# Mutations in a nanobody designed against aspartate 1-decarboxylase

Target, aspartate 1-decarboxylase from Bacteroidota: MHHNILKAKIHTVRVTEANVKYKGSITIDEDLLDAAKIKKYEQLYINNASNGSRIMTYVLPGKRGSGEVCMNGGAALHAKEGDIVHVLAFCSLSDEELDKHIPLVVFTDENNHIESIEEYL

Starting nanobody (numbered sequentially, not by an antibody scheme): QLQLVESGGGLVQAGGSLRLSCTASGSAYAMGWFRQGPGKEREFVAVIFFLTGNTYYVDSVKGRFTISRDNAKNTLYLQMNSLKSEDTAVYYCAARVRHGYGSETYWGKGTRVTVSS

Folding the sequences together gives this model.
Amino acid sequence: MHHNILKAKIHTVRVTEANVKYKGSITIDEDLLDAAKIKKYEQLYINNASNGSRIMTYVLPGKRGSGEVCMNGGAALHAKEGDIVHVLAFCSLSDEELDKHIPLVVFTDENNHIESIEEYL
Amino acid sequence: QLQLVESGGGLVQAGGSLRLSCTASGSAYAMGWFRQGPGKEREFVAVIFFLTGNTYYVDSVKGRFTISRDNAKNTLYLQMNSLKSEDTAVYYCAARVRHGYGSETYWGKGTRVTVSS
């Protein structure tokens, strides 16, 4: 049996830009993606804590160290600069894989740089 | 309260190696290293989780730096190989301790690493 399980969360990032004319759906500083083990084009859920919107989109890597979190295209209709969002990645795991699985949570500071990485035990 | 004592910093030529040490006075569930370069914000470098043994690194140091621990000596290490001028920073040891439902981070005073060309 396979289950959709939380792989990683990037907790409490600030949207740095939202533009309906930009290519893609969400651009995130690649240092954050690497810390959460999120790959280019991976499907993400974005929970907007500022307005209650929840969307599904895909990710493109942003400039390392920039703190960039940019909502592009249709995703920009669901957020604006300064909004607080949570980024969630899920994976499909078999019953056997589930026993060894440890989700990660990446906590960020007010500039969207890594504050800590936690194993979600 | 947890005390952290770092050592091993110094002057080294580019391409060289250093090993940093951090001795903790008590228990933590994770320990790690941060660094602050000239005119820069403090940045995450590496962490090790003691229960799982898993390690995590910032991308710029992957393959060059190795975090490890000696359980018997309650000591954290950072082996730094193939050093670059960009690695010049004050390196801070950090330890995370659980307090009930939360956690607290304790910091060392730092050890200076200077990489010359």

All structures and binding effects here were computed rather than measured, and would need confirming by experiment.

1. The first mutant carried G102→D in the nanobody's CDR3 loop, where glycine had no lasting contact with the target. The mutation was predicted neither to help nor to hurt binding, so the starting design remained the parent. Aspartate found no steady partner either, which probably explained the tolerance. Nanobody F34 gained packing against target E115, without evident benefit.

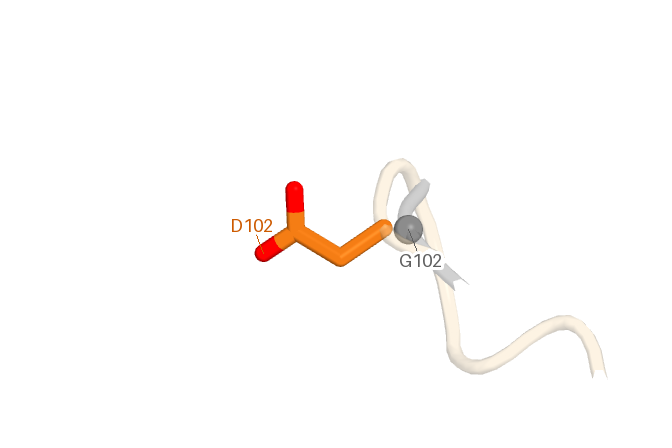
G102→D, with the old side chain gray and the new one orange; target residues, blue in the close-ups, are too distant to be drawn here. In every panel, a dashed line is a polar contact in that particular model; the text follows the consensus of the predictions, so the two can differ.

2. R96→S shortened a CDR3 arginine that lay against target strand residue E118 and formed a salt bridge with it. With serine, the complex was expected to be less stable, and the parent was kept. No reliable binding pose emerged. A short, neutral side chain presumably could not replace the charge pairing.

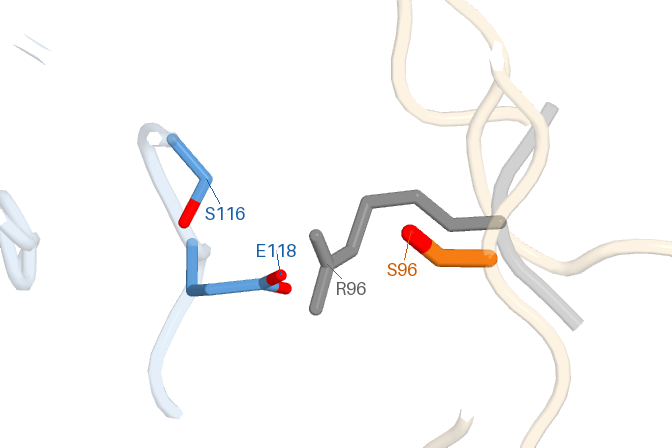
R96→S beside target S116 and E118.

3. F49→K replaced a CDR2 phenylalanine that rested on target I117, E118 and E119. Grafting it onto the parent greatly loosened the predicted grip, and it was dropped. The mutant could not be placed on the target with confidence. Although lysine might seem suited to the glutamates, this position probably needed nonpolar packing against I117.

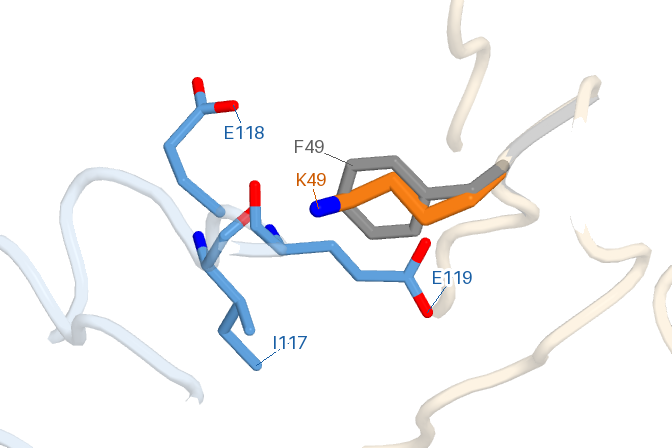
F49→K, laid onto the parent's pose, with target I117, E118 and E119.

4. R96→L put a hydrophobic side chain in place of the arginine paired with target E118. Predicted engagement faded sharply, and arginine stayed. The binding pose was uncertain, but the result suggested that nonpolar bulk was no substitute for a positive charge beside this glutamate.

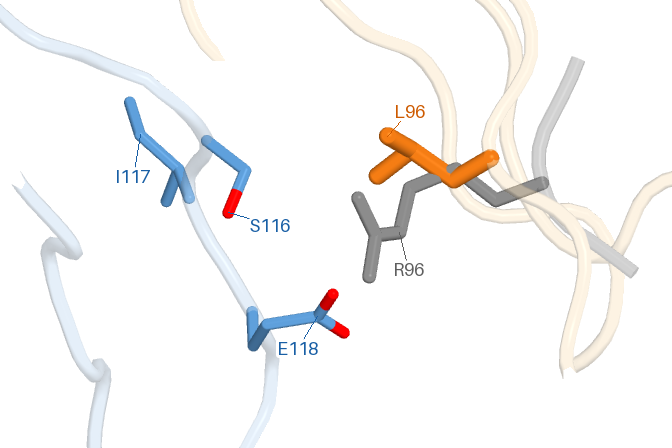
R96→L with target S116, I117 and E118.

5. H99→R changed a CDR3 histidine that had no persistent target contact. Computed binding was about the same, and the parent was retained. Arginine also made no lasting contact, so the extra positive charge apparently offered little without a partner.

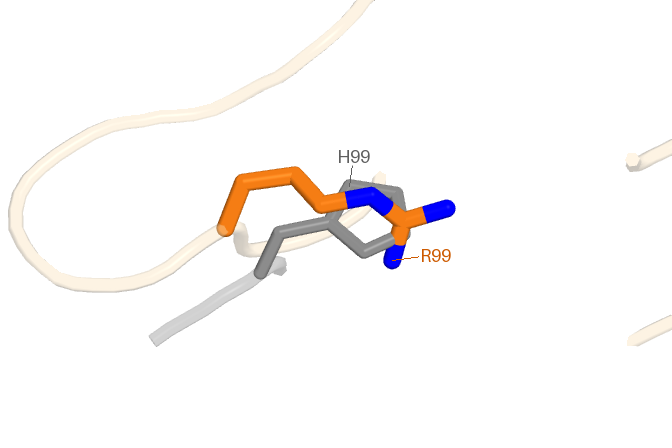
H99→R, with no target residue near enough to be drawn.

6. L51→E altered a CDR2 leucine that only grazed L121, the last residue of the target sequence. With glutamate, the complex was predicted to be more stable, and this mutant became the parent. Both E51 and its nanobody neighbour T52 now packed against L121. The loop may have settled closer, although these contacts did not explain why a negative charge suited the site.

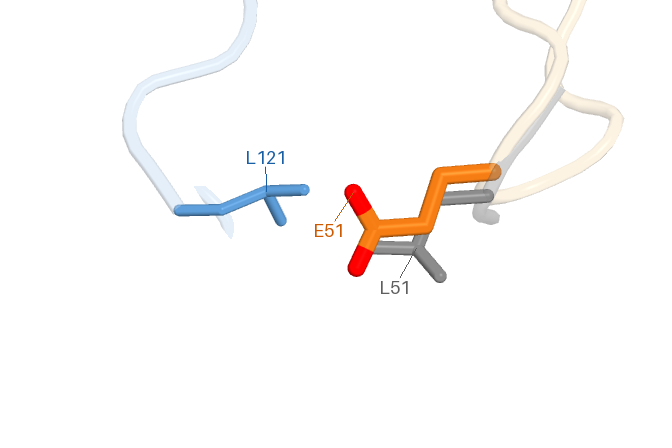
L51→E beside target L121.

7. Y56→W enlarged a tyrosine just past CDR2 that touched target K37, L104, I117 and E119 and hydrogen-bonded to E119. Adding it to the parent loosened the modelled grip considerably, so it was discarded. No dependable pose was found. Tryptophan lacks the tyrosine hydroxyl, and its larger ring system may have fitted poorly among these neighbours.

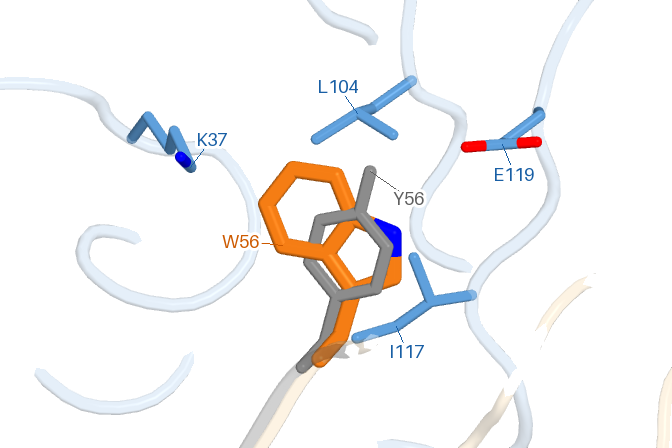
Y56→W among target K37, L104, I117 and E119.

8. R96→Y exchanged the arginine, still salt-bridged to target E118, for an aromatic residue. Engagement was predicted to fall steeply, and the parent stood. The mutant's placement was unresolved. As with serine and leucine, the missing positive charge was the likely cause.

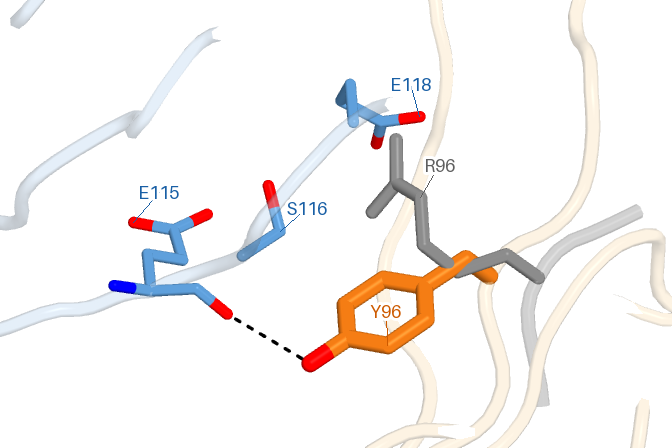
R96→Y near target E115, S116 and E118.

9. A30→Q lengthened a CDR1 alanine that made no consistent contact with the target. The mutation greatly helped predicted binding and joined L51→E in the parent. Glutamine hydrogen-bonded to the backbone of target I117 and to E118. Its amide apparently reached polar groups on the strand that alanine could neither reach nor pair with.

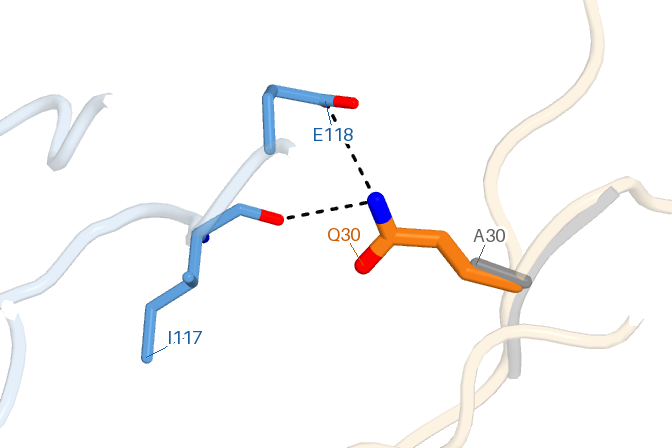
A30→Q with target I117 and E118.

10. F49→M replaced the ring lying across target I117, E118 and E119 with a flexible thioether chain. The modelled complex became more stable, and the mutation was carried forward. Methionine kept the packing against I117 and E119 but no longer leaned on E118. Unlike lysine it preserved nonpolar character, and its slimmer shape may have fitted better than phenylalanine.

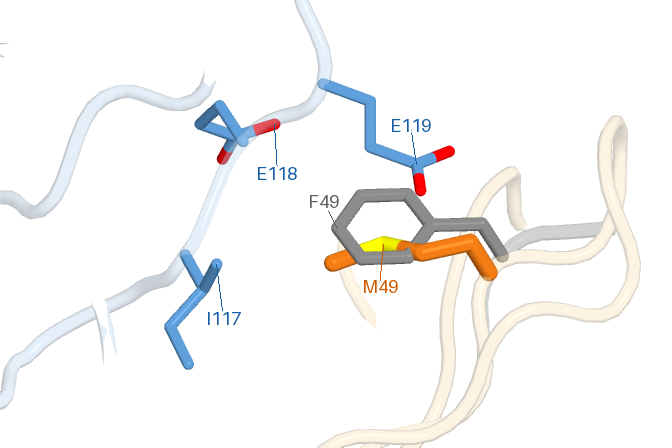
F49→M beside target I117, E118 and E119.

11. R96→H replaced an arginine that now rested against target S116 while keeping its salt bridge to E118. Grafting it onto the parent markedly weakened the predicted grip, and it was not kept. Histidine still touched S116, but the salt bridge disappeared, as did the hydrogen bond from nanobody E41 to target N111. Being shorter and mostly neutral, histidine probably shared the shortcoming of the other replacements here.

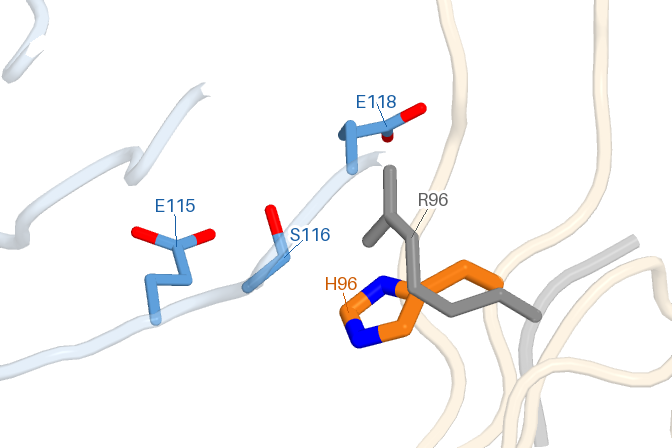
R96→H with target E115, S116 and E118.

12. Y56→V shrank the tyrosine that packed against target K37, L104 and I117 and hydrogen-bonded to E119. Computed engagement dropped sharply, so tyrosine stayed. Valine touched only target A35 and I117, and nanobody Q30 lost its hydrogen bond to target E118. Taken with the tryptophan result, this suggested that the site needed both the shape of tyrosine's ring and its hydroxyl.

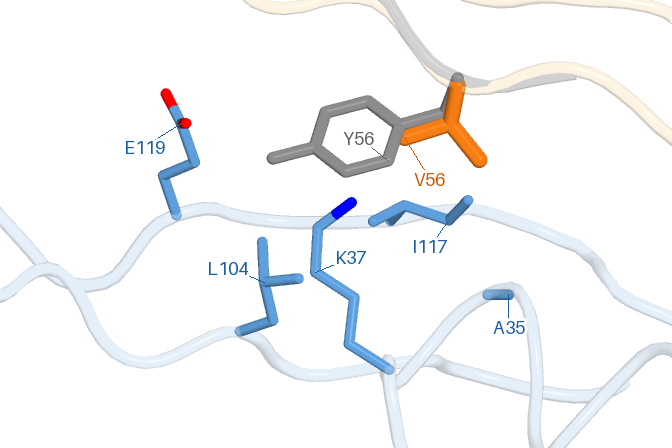
Y56→V among target A35, K37, L104, I117 and E119.

13. V47→S changed a valine just before CDR2 that lightly brushed target I117. The mutation hurt predicted binding and was set aside. Serine had no steady target contact, and nanobody M49 lost its packing against I117. Valine may therefore have supported the hydrophobic patch despite making little direct contact.

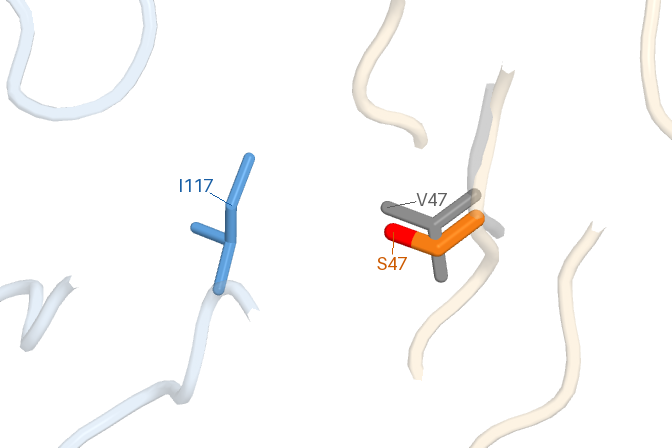
V47→S near target I117.

14. E51→R reversed the charge of the residue lying against target L121. With arginine, the complex was expected to be less stable, and the parent was unchanged. Packing against L121 persisted, while nanobody E41 lost a hydrogen bond to target H113. The local contacts did not account for the preference for glutamate.

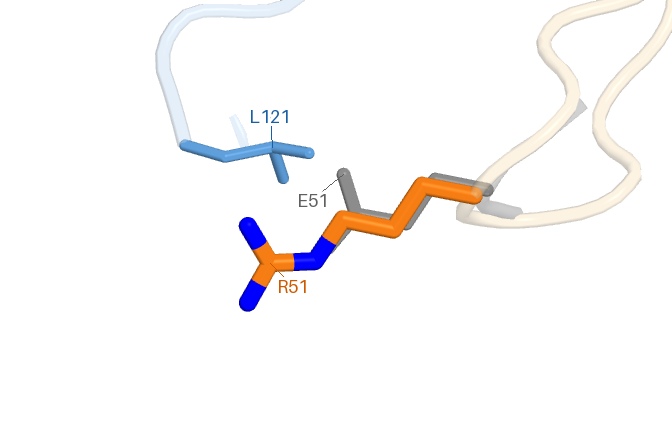
E51→R beside target L121.

15. M49→W placed a large aromatic group where methionine touched target I117 and E119. On the parent, it greatly loosened the computed grip and was rejected. Tryptophan contacted target I117, E118 and E119, and nanobody R96 gained packing against E118, but nanobody Y56 lost its hydrogen bond to E119. The bulk probably disturbed neighbouring interactions worth more than the added contact.

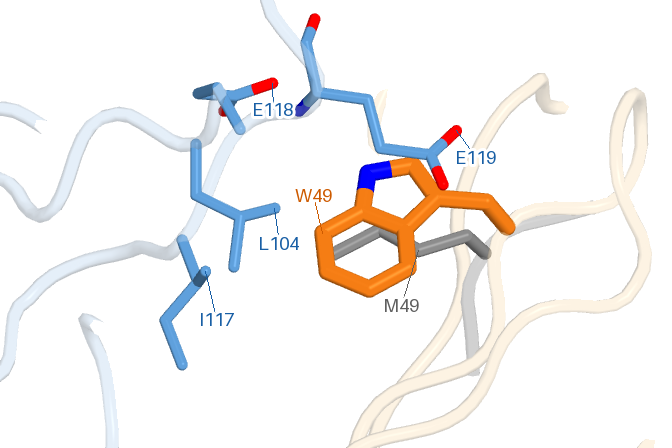
M49→W with target L104, I117, E118 and E119.

16. E51→W substituted an indole ring for the glutamate resting on target L121. Predicted engagement faded strongly, and glutamate was retained. Tryptophan still touched L121. Nanobody F34 and M49 gained packing against target E115 and E118, respectively, and nanobody R96 gained a salt bridge to E115. However, nanobody Q30 lost its hydrogen bond to E118, suggesting that the interface had shifted unfavourably.

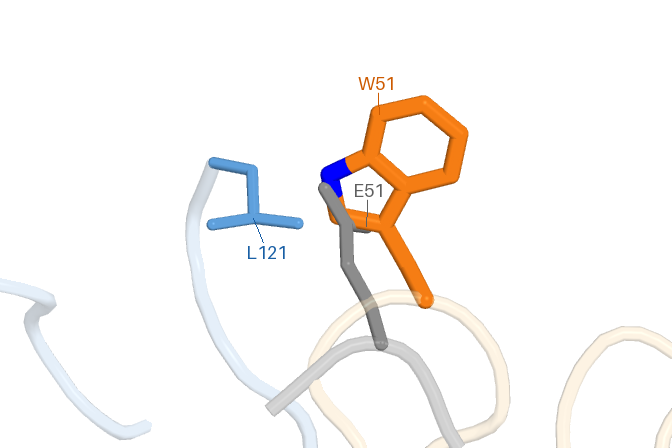
E51→W beside target L121.

The best design combined A30→Q, F49→M and L51→E. It was predicted to bind far better than the starting nanobody, and its interface was modelled with confidence.

Final nanobody: QLQLVESGGGLVQAGGSLRLSCTASGSAYQMGWFRQGPGKEREFVAVIMFETGNTYYVDSVKGRFTISRDNAKNTLYLQMNSLKSEDTAVYYCAARVRHGYGSETYWGKGTRVTVSS

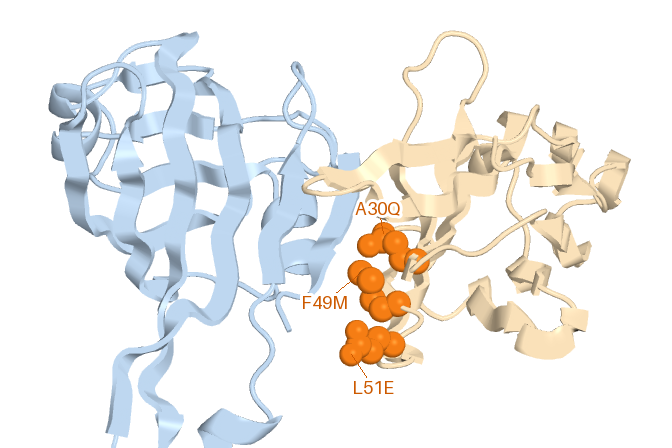
The final complex, with the target pale blue, the nanobody pale orange and the side chains that differ from the start shown as orange spheres.

Overall, the predictions favoured a binder that covered target I117 with nonpolar side chains and supplied polar partners to the adjacent E118 and E119. Target E118 took a salt bridge from nanobody R96 and hydrogen bonds from Y29 and Q30, with Q30 also reaching the target backbone. Target E119 took hydrogen bonds from nanobody T52, N54 and Y56, while nanobody F44, M49 and Y56 covered I117. Further contacts, not probed by mutation, linked nanobody E41 to target N111 and H113, and nanobody D59 to target R64.

On the nanobody, the predictions preferred arginine's charge at 96, tyrosine's ring and hydroxyl at 56, glutamine's amide at 30, a flexible nonpolar methionine at 49, valine at 47 and glutamate at 51. They disfavoured neutral residues at 96, tryptophan or valine at 56, lysine or tryptophan at 49, serine at 47, and arginine or tryptophan at 51. Extra contacts from bulky residues did not improve predicted binding where hydrogen bonds to the target's glutamates were lost.